Student: This target surface seems to ask for two things at once. One part is greasy, with tryptophans, valine and alanine, and wants nonpolar partners. Beside it run strands carrying acids and tyrosines, where charge and hydrogen bonding matter, and a pair of arginines sits nearby. How does one small protein satisfy all of that? The target is a ribosomal protein S18 acetylase RimI-like enzyme from Brachybacterium, perhaps a single domain of it.
Target: MPDLTITTLDDTTAQFMADSIPVWASAVPAWRRSMDEGRTTLLVALLDGAPVGVAQLVHGVIPEVCNVGVLAPHRGHGIGSALMREAERRAAPAGGLRLGVGVDNPSARALYERLGLRPTGERTTTTYDYVGAEGATRTATETDEWMEKTLP
Starting binder: SKETQKRLQKMAEKIVQKFKKELSEKLKKEKEENGLSEEEIIKKYGPKFFKEIAEFEADLSSEEKKLFLRMLRKFFDSSDSPVMKKFFRKFFPF

Backbone model:
Amino acid sequence: MPDLTITTLDDTTAQFMADSIPVWASAVPAWRRSMDEGRTTLLVALLDGAPVGVAQLVHGVIPEVCNVGVLAPHRGHGIGSALMREAERRAAPAGGLRLGVGVDNPSARALYERLGLRPTGERTTTTYDYVGAEGATRTATETDEWMEKTLP
Amino acid sequence: SKETQKRLQKMAEKIVQKFKKELSEKLKKEKEENGLSEEEIIKKYGPKFFKEIAEFEADLSSEEKKLFLRMLRKFFDSSDSPVMKKFFRKFFPF
């Protein structure tokens, strides 16, 4: 059985990145600076010692989980849930946890509901331009629904 | 704010266009001179751009981080470069 561990970015985890996914290792100085300055905690999922997922826990009055991600080959095996459970453990002293989930992402929303997060009713919509494959200017509109959980 | 959204949009576009340009130039040169595959070129030059993205993203608020990374995903997905799409899918977990 593969061993799944959720930890924080530290010297040991940085070395694991350097060994198995050097592209991520290139970001370690920036990620560590944010952690050292108290703005974020980077959670890292290790599968048999190999980094396969991350989550950013942004500190504040109510901590926010942002940018939860699992590398494509490793999705669908409970790694996102494990990252979220660890984020909850770390957010417990603040009494709550929040996140935004795209309205076009029902599977992520279902996961968060199973973990006990509930919609707040708040939505955030952003619109921006980009250049499409044909060179034409296109517009993207993206809407997040905010979810939160009170922690004892 | 709209001003913040435009700033993030401009930075995401700048990074993606810079990577697209450098990758195009390196693919031609490395293939002709050293026979490197597209994947070898991505491994050689990709860390620079991932680092640049991380350095910009690290100072953003949580809402700005999320928006910036979504813009990057959109710009990479809409690129006409299969190599850029492969780089993003392989190394960005977000």

Tutor: It can divide the work. In the starting model, the binder's helices 2 and 4 and its tail face the greasy part, while helix 3 runs along the strands. Keep in mind that the structures, and every change in binding we discuss, are computed and not measured.

Student: Let me begin with a double mutant, Glu13Lys+Phe50Met. Glu13, on helix 1, only grazes the target's Val131. Phe50, on helix 2, lies against the target's Val23, Trp24, Ala27 and Trp31. What happens?

Tutor: Predicted binding is about the same, so the working design stays as it is. Met50 still covers Val23, Ala27 and Trp31 but lets go of Trp24, and Lys13 now rests on Val131. Methionine is also large and nonpolar, which probably lets it stand in for phenylalanine here.

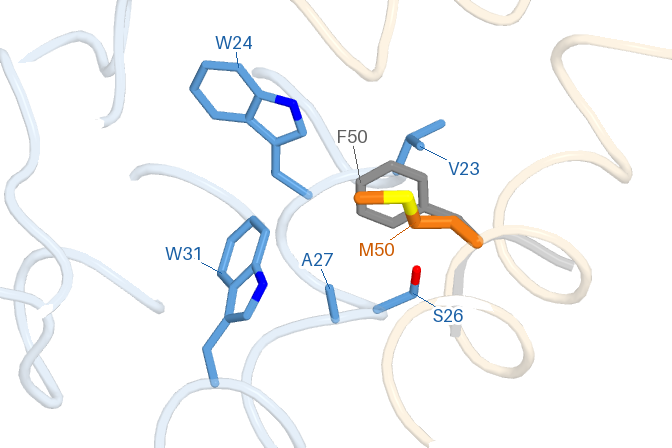
Close-up of Phe50Met near the target's Val23, Trp24, Ala27 and Trp31, with the old side chain gray, the new one orange and the target's residues blue. These views use one predicted model apiece and draw its polar contacts as dashes; the text goes by what most predictions agree on, which may be fewer bonds.

Student: Next is Phe91Val, on helix 4. Phe91 touches the target's Ile21 and Val23, and its backbone hydrogen-bonds to Trp24. Does a smaller side chain matter?

Tutor: It is predicted to be harmless, though no gain, and the working design is unchanged. Val91 keeps Val23 and the backbone bond to Trp24 but loses Ile21. The nonpolar character survives, which may be enough.

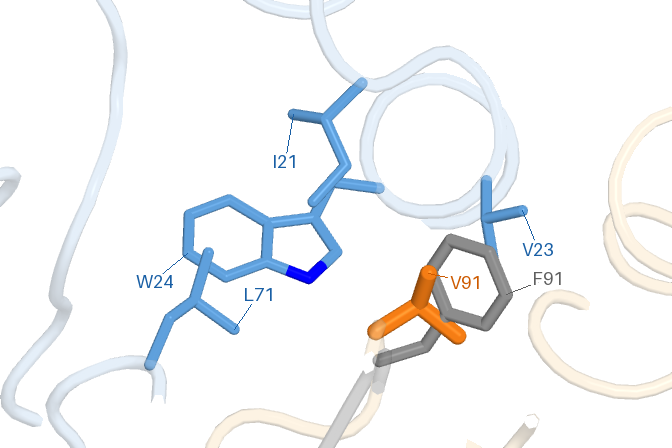
Close-up of Phe91Val beside the target's Ile21, Val23 and Trp24.

Student: On helix 3, Glu63 lies against the target's Trp146. How does Glu63Leu do?

Tutor: The mutant ranks level with the working design, which stays. Leu63 leaves Trp146 and rests on the target's Thr124 instead. One modest contact replaces another, a plausible reason for so little change.

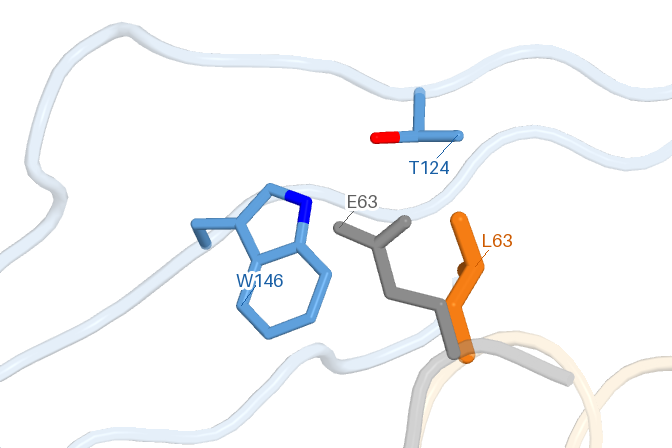
Close-up of Glu63Leu near the target's Thr124 and Trp146.

Student: And Glu63Asp, which keeps the charge at that same spot on Trp146 but shortens the side chain?

Tutor: Again there is no real change in predicted binding, and the edit is not carried forward. Asp63 no longer reaches Trp146 and sits near the target's Glu64, a like charge. With leucine tolerated too, the acid at 63 seems to carry little weight.

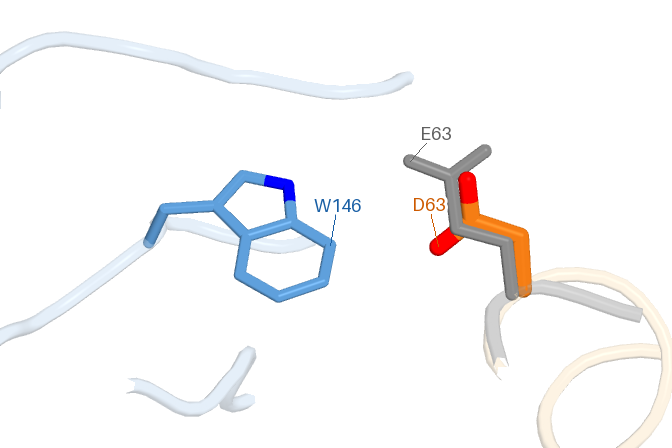
Close-up of Glu63Asp near the target's Trp146.

Student: Now a pair on helix 2, Ala54Phe+Asp59Glu. Ala54 rests on the target's Ala27. Asp59 forms salt bridges with the target's Arg33 and Arg39, though the target's Glu37 is close by.

Tutor: This mutant is predicted to bind more weakly, so the working design stands. Phe54 still meets Ala27, and Glu59 keeps both salt bridges. Elsewhere, Pro47 loses Val23, and Gln9 loses its hydrogen bond to the backbone of the target's Asp129. The bulk of Phe54 may be pushing neighbors aside, but the two edits can't be separated.

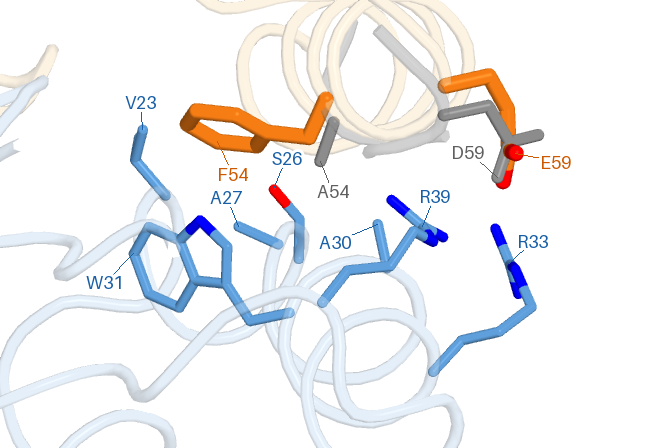
Close-up of Ala54Phe and Asp59Glu near the target's Ala27, Arg33 and Arg39.

Student: Back on helix 3, consider Lys66Tyr+Lys74Leu. Lys66 makes a salt bridge with the target's Asp144, and Lys74 lies along the target's Tyr128 and Tyr130.

Tutor: Predicted binding is much weaker, and the working design is kept. The model no longer places this binder with confidence, so there are no new contacts to read. Removing two positive charges, one of them paired with an acid, is a likely part of the trouble, though the share of each edit is unknown.

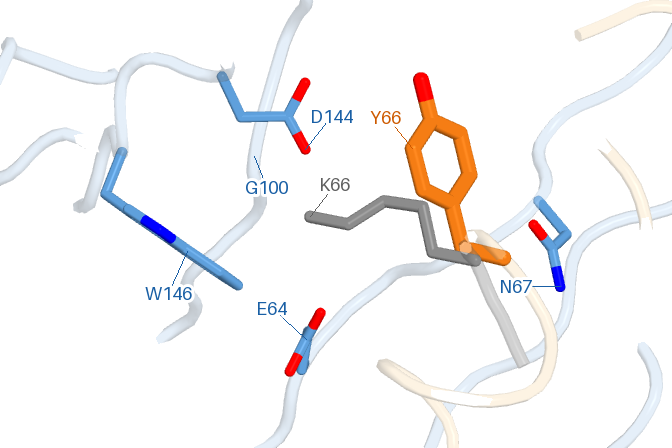
Close-up of Lys66Tyr laid onto the earlier design's pose, near the target's Gly100, Asp144 and Trp146.

Student: Ser62 starts helix 3. It touches the target's Val58 and Cys66 and hydrogen-bonds to Glu64. What does Ser62Met do?

Tutor: It is predicted to be very harmful, so it is dropped. Met62 still touches Val58 and Cys66, but the bond to Glu64 is gone and the whole binder shifts. A long, nonpolar side chain probably fits poorly where a small, polar one faced an acid.

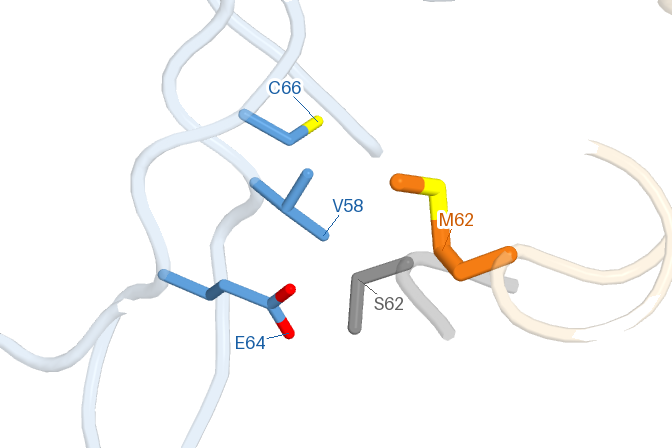
Close-up of Ser62Met near the target's Val58, Glu64 and Cys66.

Student: Further along helix 3, Met71 rests on the target's Tyr128. What about Met71Val?

Tutor: This one is predicted to be harmless, with no gain to carry forward. Val71 still rests on Tyr128. Both side chains are nonpolar, and the shorter one appears to suffice.

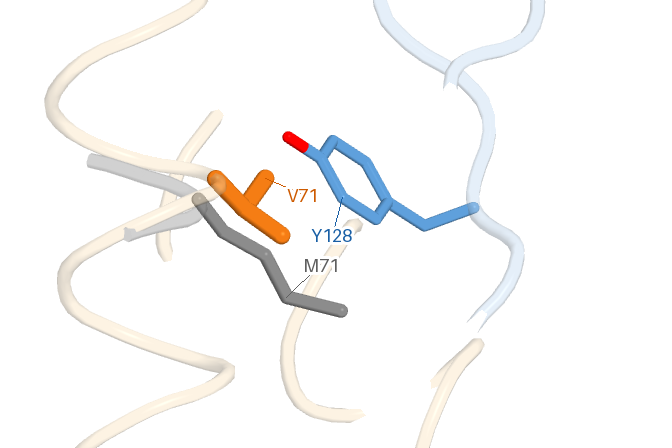
Close-up of Met71Val against the target's Tyr128.

Student: Ser78, near the end of helix 3, touches the target's Tyr130 and Gly132, and its backbone bonds to the backbone of Ala133. How does Ser78Val rank?

Tutor: About even, so the working design remains. Val78 keeps Tyr130 but loses Gly132 and the backbone bond to Ala133. Those losses look as if they should cost something, and the contacts don't show what makes up for them.

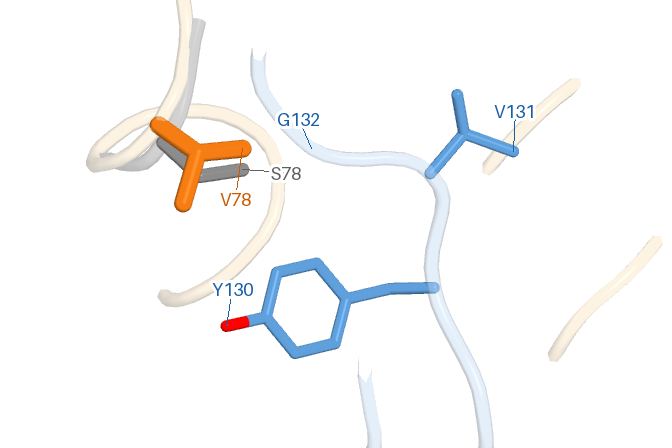
Close-up of Ser78Val near the target's Tyr130 and Gly132.

Student: Let me return to Phe91, with its contacts to the target's Ile21 and Val23 and its backbone bond to Trp24. This time the edit is Phe91Leu.

Tutor: It ranks worse, and the working design doesn't change. Leu91 keeps Val23 and the backbone bond but loses Ile21, just as Val91 does. Since valine is predicted to be harmless with those same contacts, they don't explain why leucine falls behind.

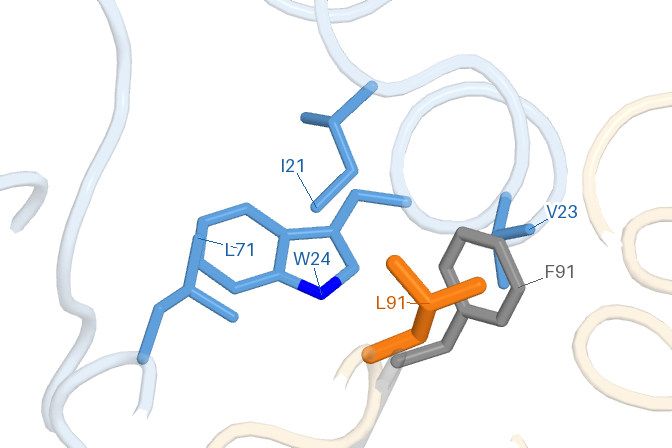
Close-up of Phe91Leu beside the target's Ile21, Val23 and Trp24.

Student: Arg70, in the middle of helix 3, lies on the target's Glu142 and makes a salt bridge with Asp144. Arg70Tyr gives up that charge. What follows?

Tutor: The mutant is predicted to bind more tightly, and it becomes the working design. Tyr70 touches both Glu142 and Asp144, hydrogen-bonds to Asp144, and gains a backbone bond to the target's Tyr128. Tyrosine brings an aromatic ring and a polar hydroxyl, which may together repay the lost salt bridge.

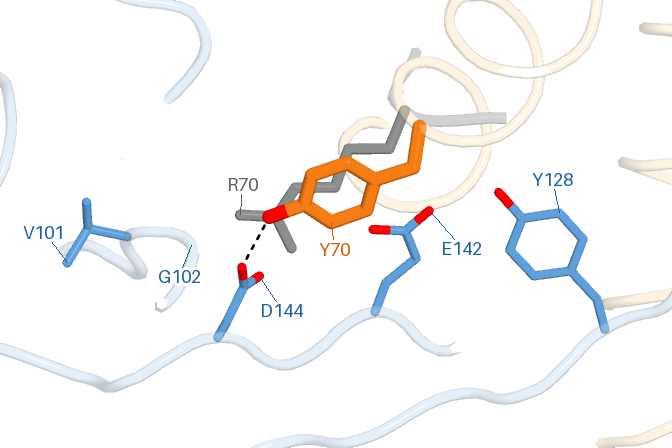
Close-up of Arg70Tyr near the target's Tyr128, Glu142 and Asp144.

Student: Starting from that design, take Lys66Arg+Lys90Asp. Lys66 has its salt bridge with the target's Asp144 and also hydrogen-bonds to the backbone of Gly100. Lys90, on helix 4, just brushes the target's Leu71.

Tutor: Predicted binding is stronger again, so this mutant is now the working design. Arg66 keeps the salt bridge and the contact with Gly100, and adds Trp146. Asp90 settles on the target's Ala72. Arginine holds the positive charge on a larger group, which suits an acid beside a tryptophan, but nothing here tells us which edit earns the gain.

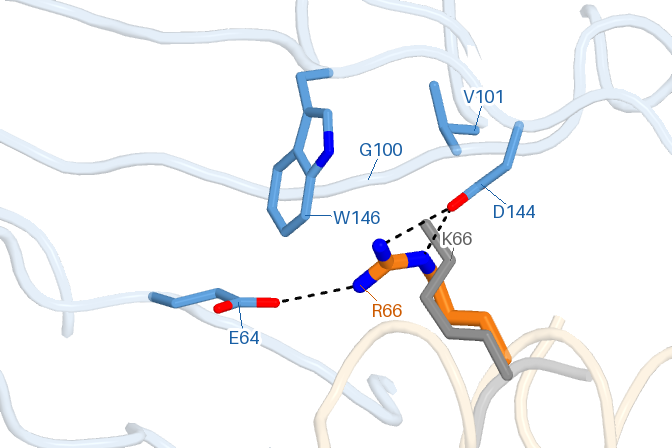
Close-up of Lys66Arg near the target's Gly100, Asp144 and Trp146.

Student: Phe50 is still in place against the target's Val23, Trp24, Ala27 and Trp31. What if it becomes an acid, Phe50Asp?

Tutor: The prediction is far worse, and the edit is left out. The binder loses its confident placement, so no new contacts can be described. A negative charge is probably a poor match for so greasy a patch, whereas methionine, tried earlier alongside Glu13Lys, keeps the nonpolar character.

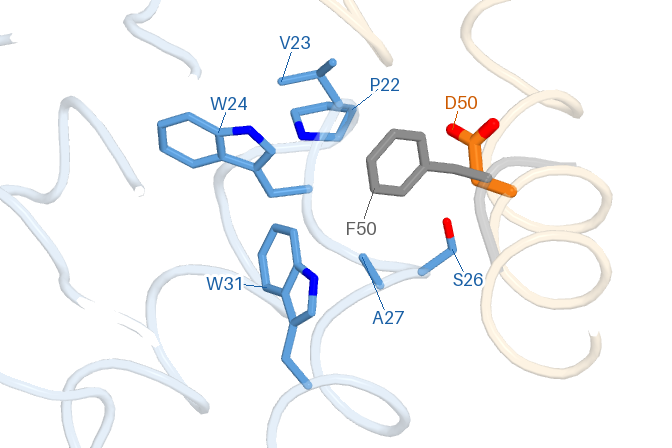
Close-up of Phe50Asp near the target's Val23, Trp24, Ala27 and Trp31.

Student: Leu23, on helix 1, has no steady contact with the target. Does Leu23Val register at all?

Tutor: It does: the mutant ranks worse, and the working design stays. Val23 in the binder has no steady target contact either, so the interface can't explain the drop. The smaller side chain might alter packing within the binder, but that is only a guess.

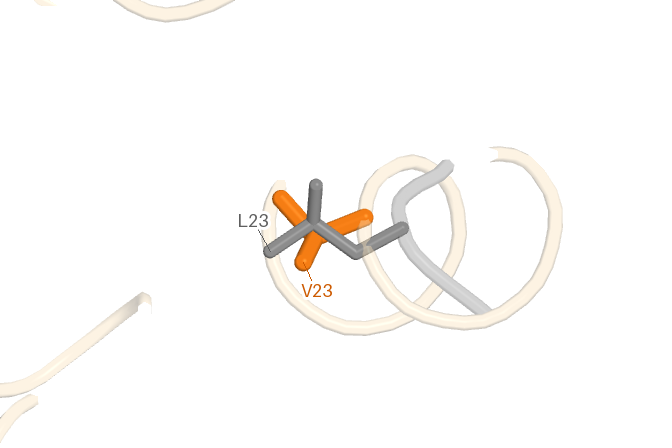
Close-up of the binder's Leu23Val, where no target residue is close enough to be drawn.

Student: Next comes Glu63Pro+Phe75Asp, both on helix 3. Glu63 now hydrogen-bonds to the target's Thr124 and Trp146, and Phe75 lies on Tyr128 and Tyr130.

Tutor: Predicted binding hardly moves, so the working design holds. Pro63 has no steady contact with the target, and Asp75 only grazes Tyr130. The contacts lost make this result surprising, and those that remain don't clearly account for it. It deserves caution, not least because proline often disturbs helices.

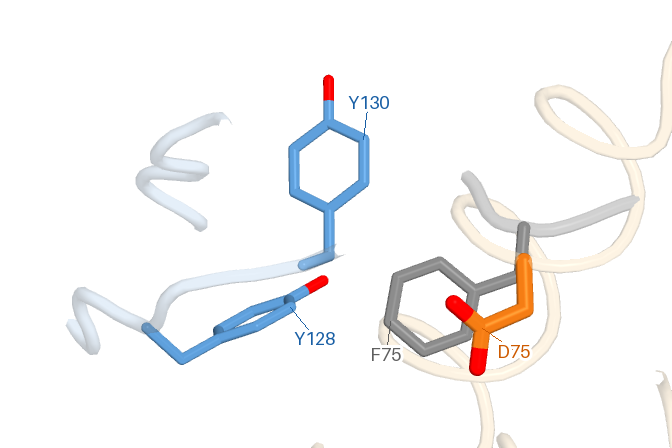
Close-up of Phe75Asp near the target's Tyr128 and Tyr130.

Student: On helix 2, how about Pro47Phe+Ala58Trp? Pro47 touches the target's Pro22 and Val23, with a backbone bond to Ser26. Ala58 offers a backbone bond to the target's Arg39.

Tutor: This pair is predicted to be very harmful and goes no further. Phe47 keeps the bond to Ser26 but loses Pro22 and Val23. Trp58 spreads over the target's Arg33, Ser34, Glu37 and Arg39, yet its backbone bond is gone. Two much larger side chains probably crowd a close fit, and the blame can't be divided between them.

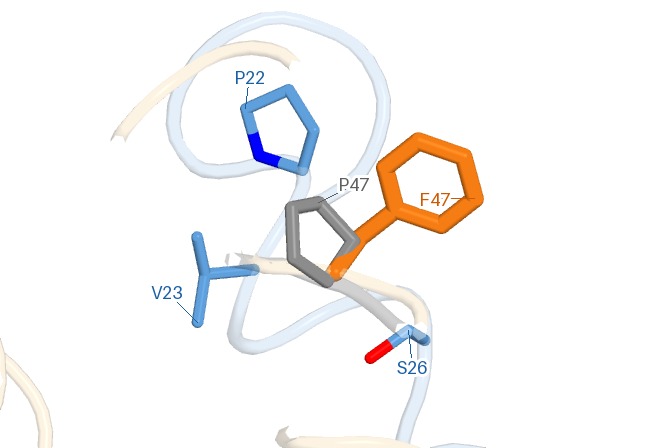
Close-up of Pro47Phe near the target's Pro22, Val23 and Ser26.

Student: Phe94 is the binder's last residue. It touches the target's Val68 and Ala108 and shares a backbone-to-backbone bond with Val68. Would Phe94Trp do more?

Tutor: It touches more but ranks worse, so phenylalanine stays. Trp94 reaches the target's Trp31, Val54, Gln56, Asn67 and Val68, while Ala108 and the backbone bond are lost. The larger ring seems to settle differently, and its extra contacts don't pay off in the prediction.

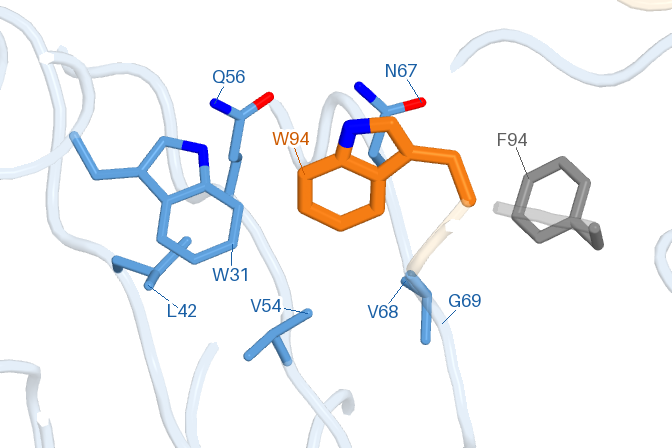
Close-up of Phe94Trp, with the old binder laid onto the new pose, near the target's Trp31, Val54, Asn67 and Val68.

Student: Then there is Ala58Gly+Phe92Asp. Ala58 still has its backbone bond to the target's Arg39, and Phe92, in the tail, skims Arg75.

Tutor: Predicted binding is far weaker, and the working design is untouched. No confident placement remains, so there are no contacts to interpret. Glycine makes a helix more flexible and aspartate swaps a greasy ring for a charge. Either could contribute, and the pair doesn't say which.

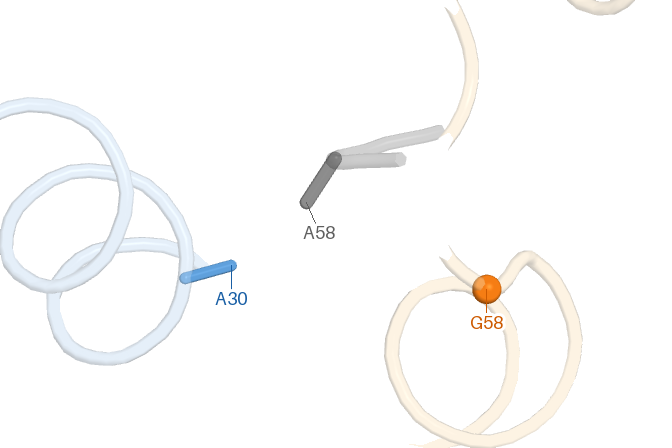
Close-up of Ala58Gly laid onto the earlier design's pose, near the target's Ala30.

Student: So which design ends up best?

Tutor: The one carrying Arg70Tyr, Lys66Arg and Lys90Asp. It ranks far better than the start, and its modelled interface is confident.
Final binder: SKETQKRLQKMAEKIVQKFKKELSEKLKKEKEENGLSEEEIIKKYGPKFFKEIAEFEADLSSEEKRLFLYMLRKFFDSSDSPVMKKFFRDFFPF

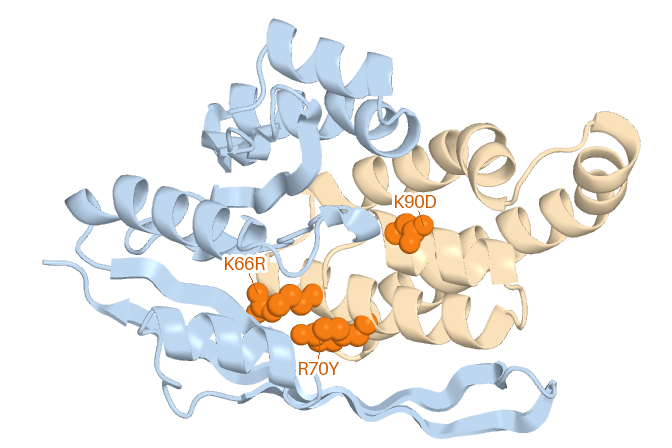
The whole final complex, with the target pale blue, the binder pale orange and the side chains that differ from the start shown as orange spheres.

Student: What does this target want from a binder, then?

Tutor: On the greasy side, the predictions favor a large nonpolar side chain at 50, against the target's Val23, Ala27 and Trp31, and they speak strongly against an acid there. Phenylalanine is the safe choice at 91 and 94: leucine at 91 and tryptophan at 94 both rank worse, though valine at 91 is tolerated.

Along the strands, they favor tyrosine at 70, beside the target's Glu142 and Asp144. A positive charge at 66 facing Asp144 also looks valuable. Arginine there comes only with Asp90, and the failed tyrosine only with Lys74Leu, so that lesson is less certain. Position 62 wants something small and polar near Glu64, not methionine.

Helix 2 looks tightly fitted. Keep Pro47, Ala54 and Ala58, and be wary of bulk there, remembering that those warnings all come from paired edits. Positions 63, 71 and 78 are more forgiving, so they offer room for change but little sign of gain. Finally, don't judge an edit by the number of target residues it touches: Trp94 reaches more of them and still ranks worse.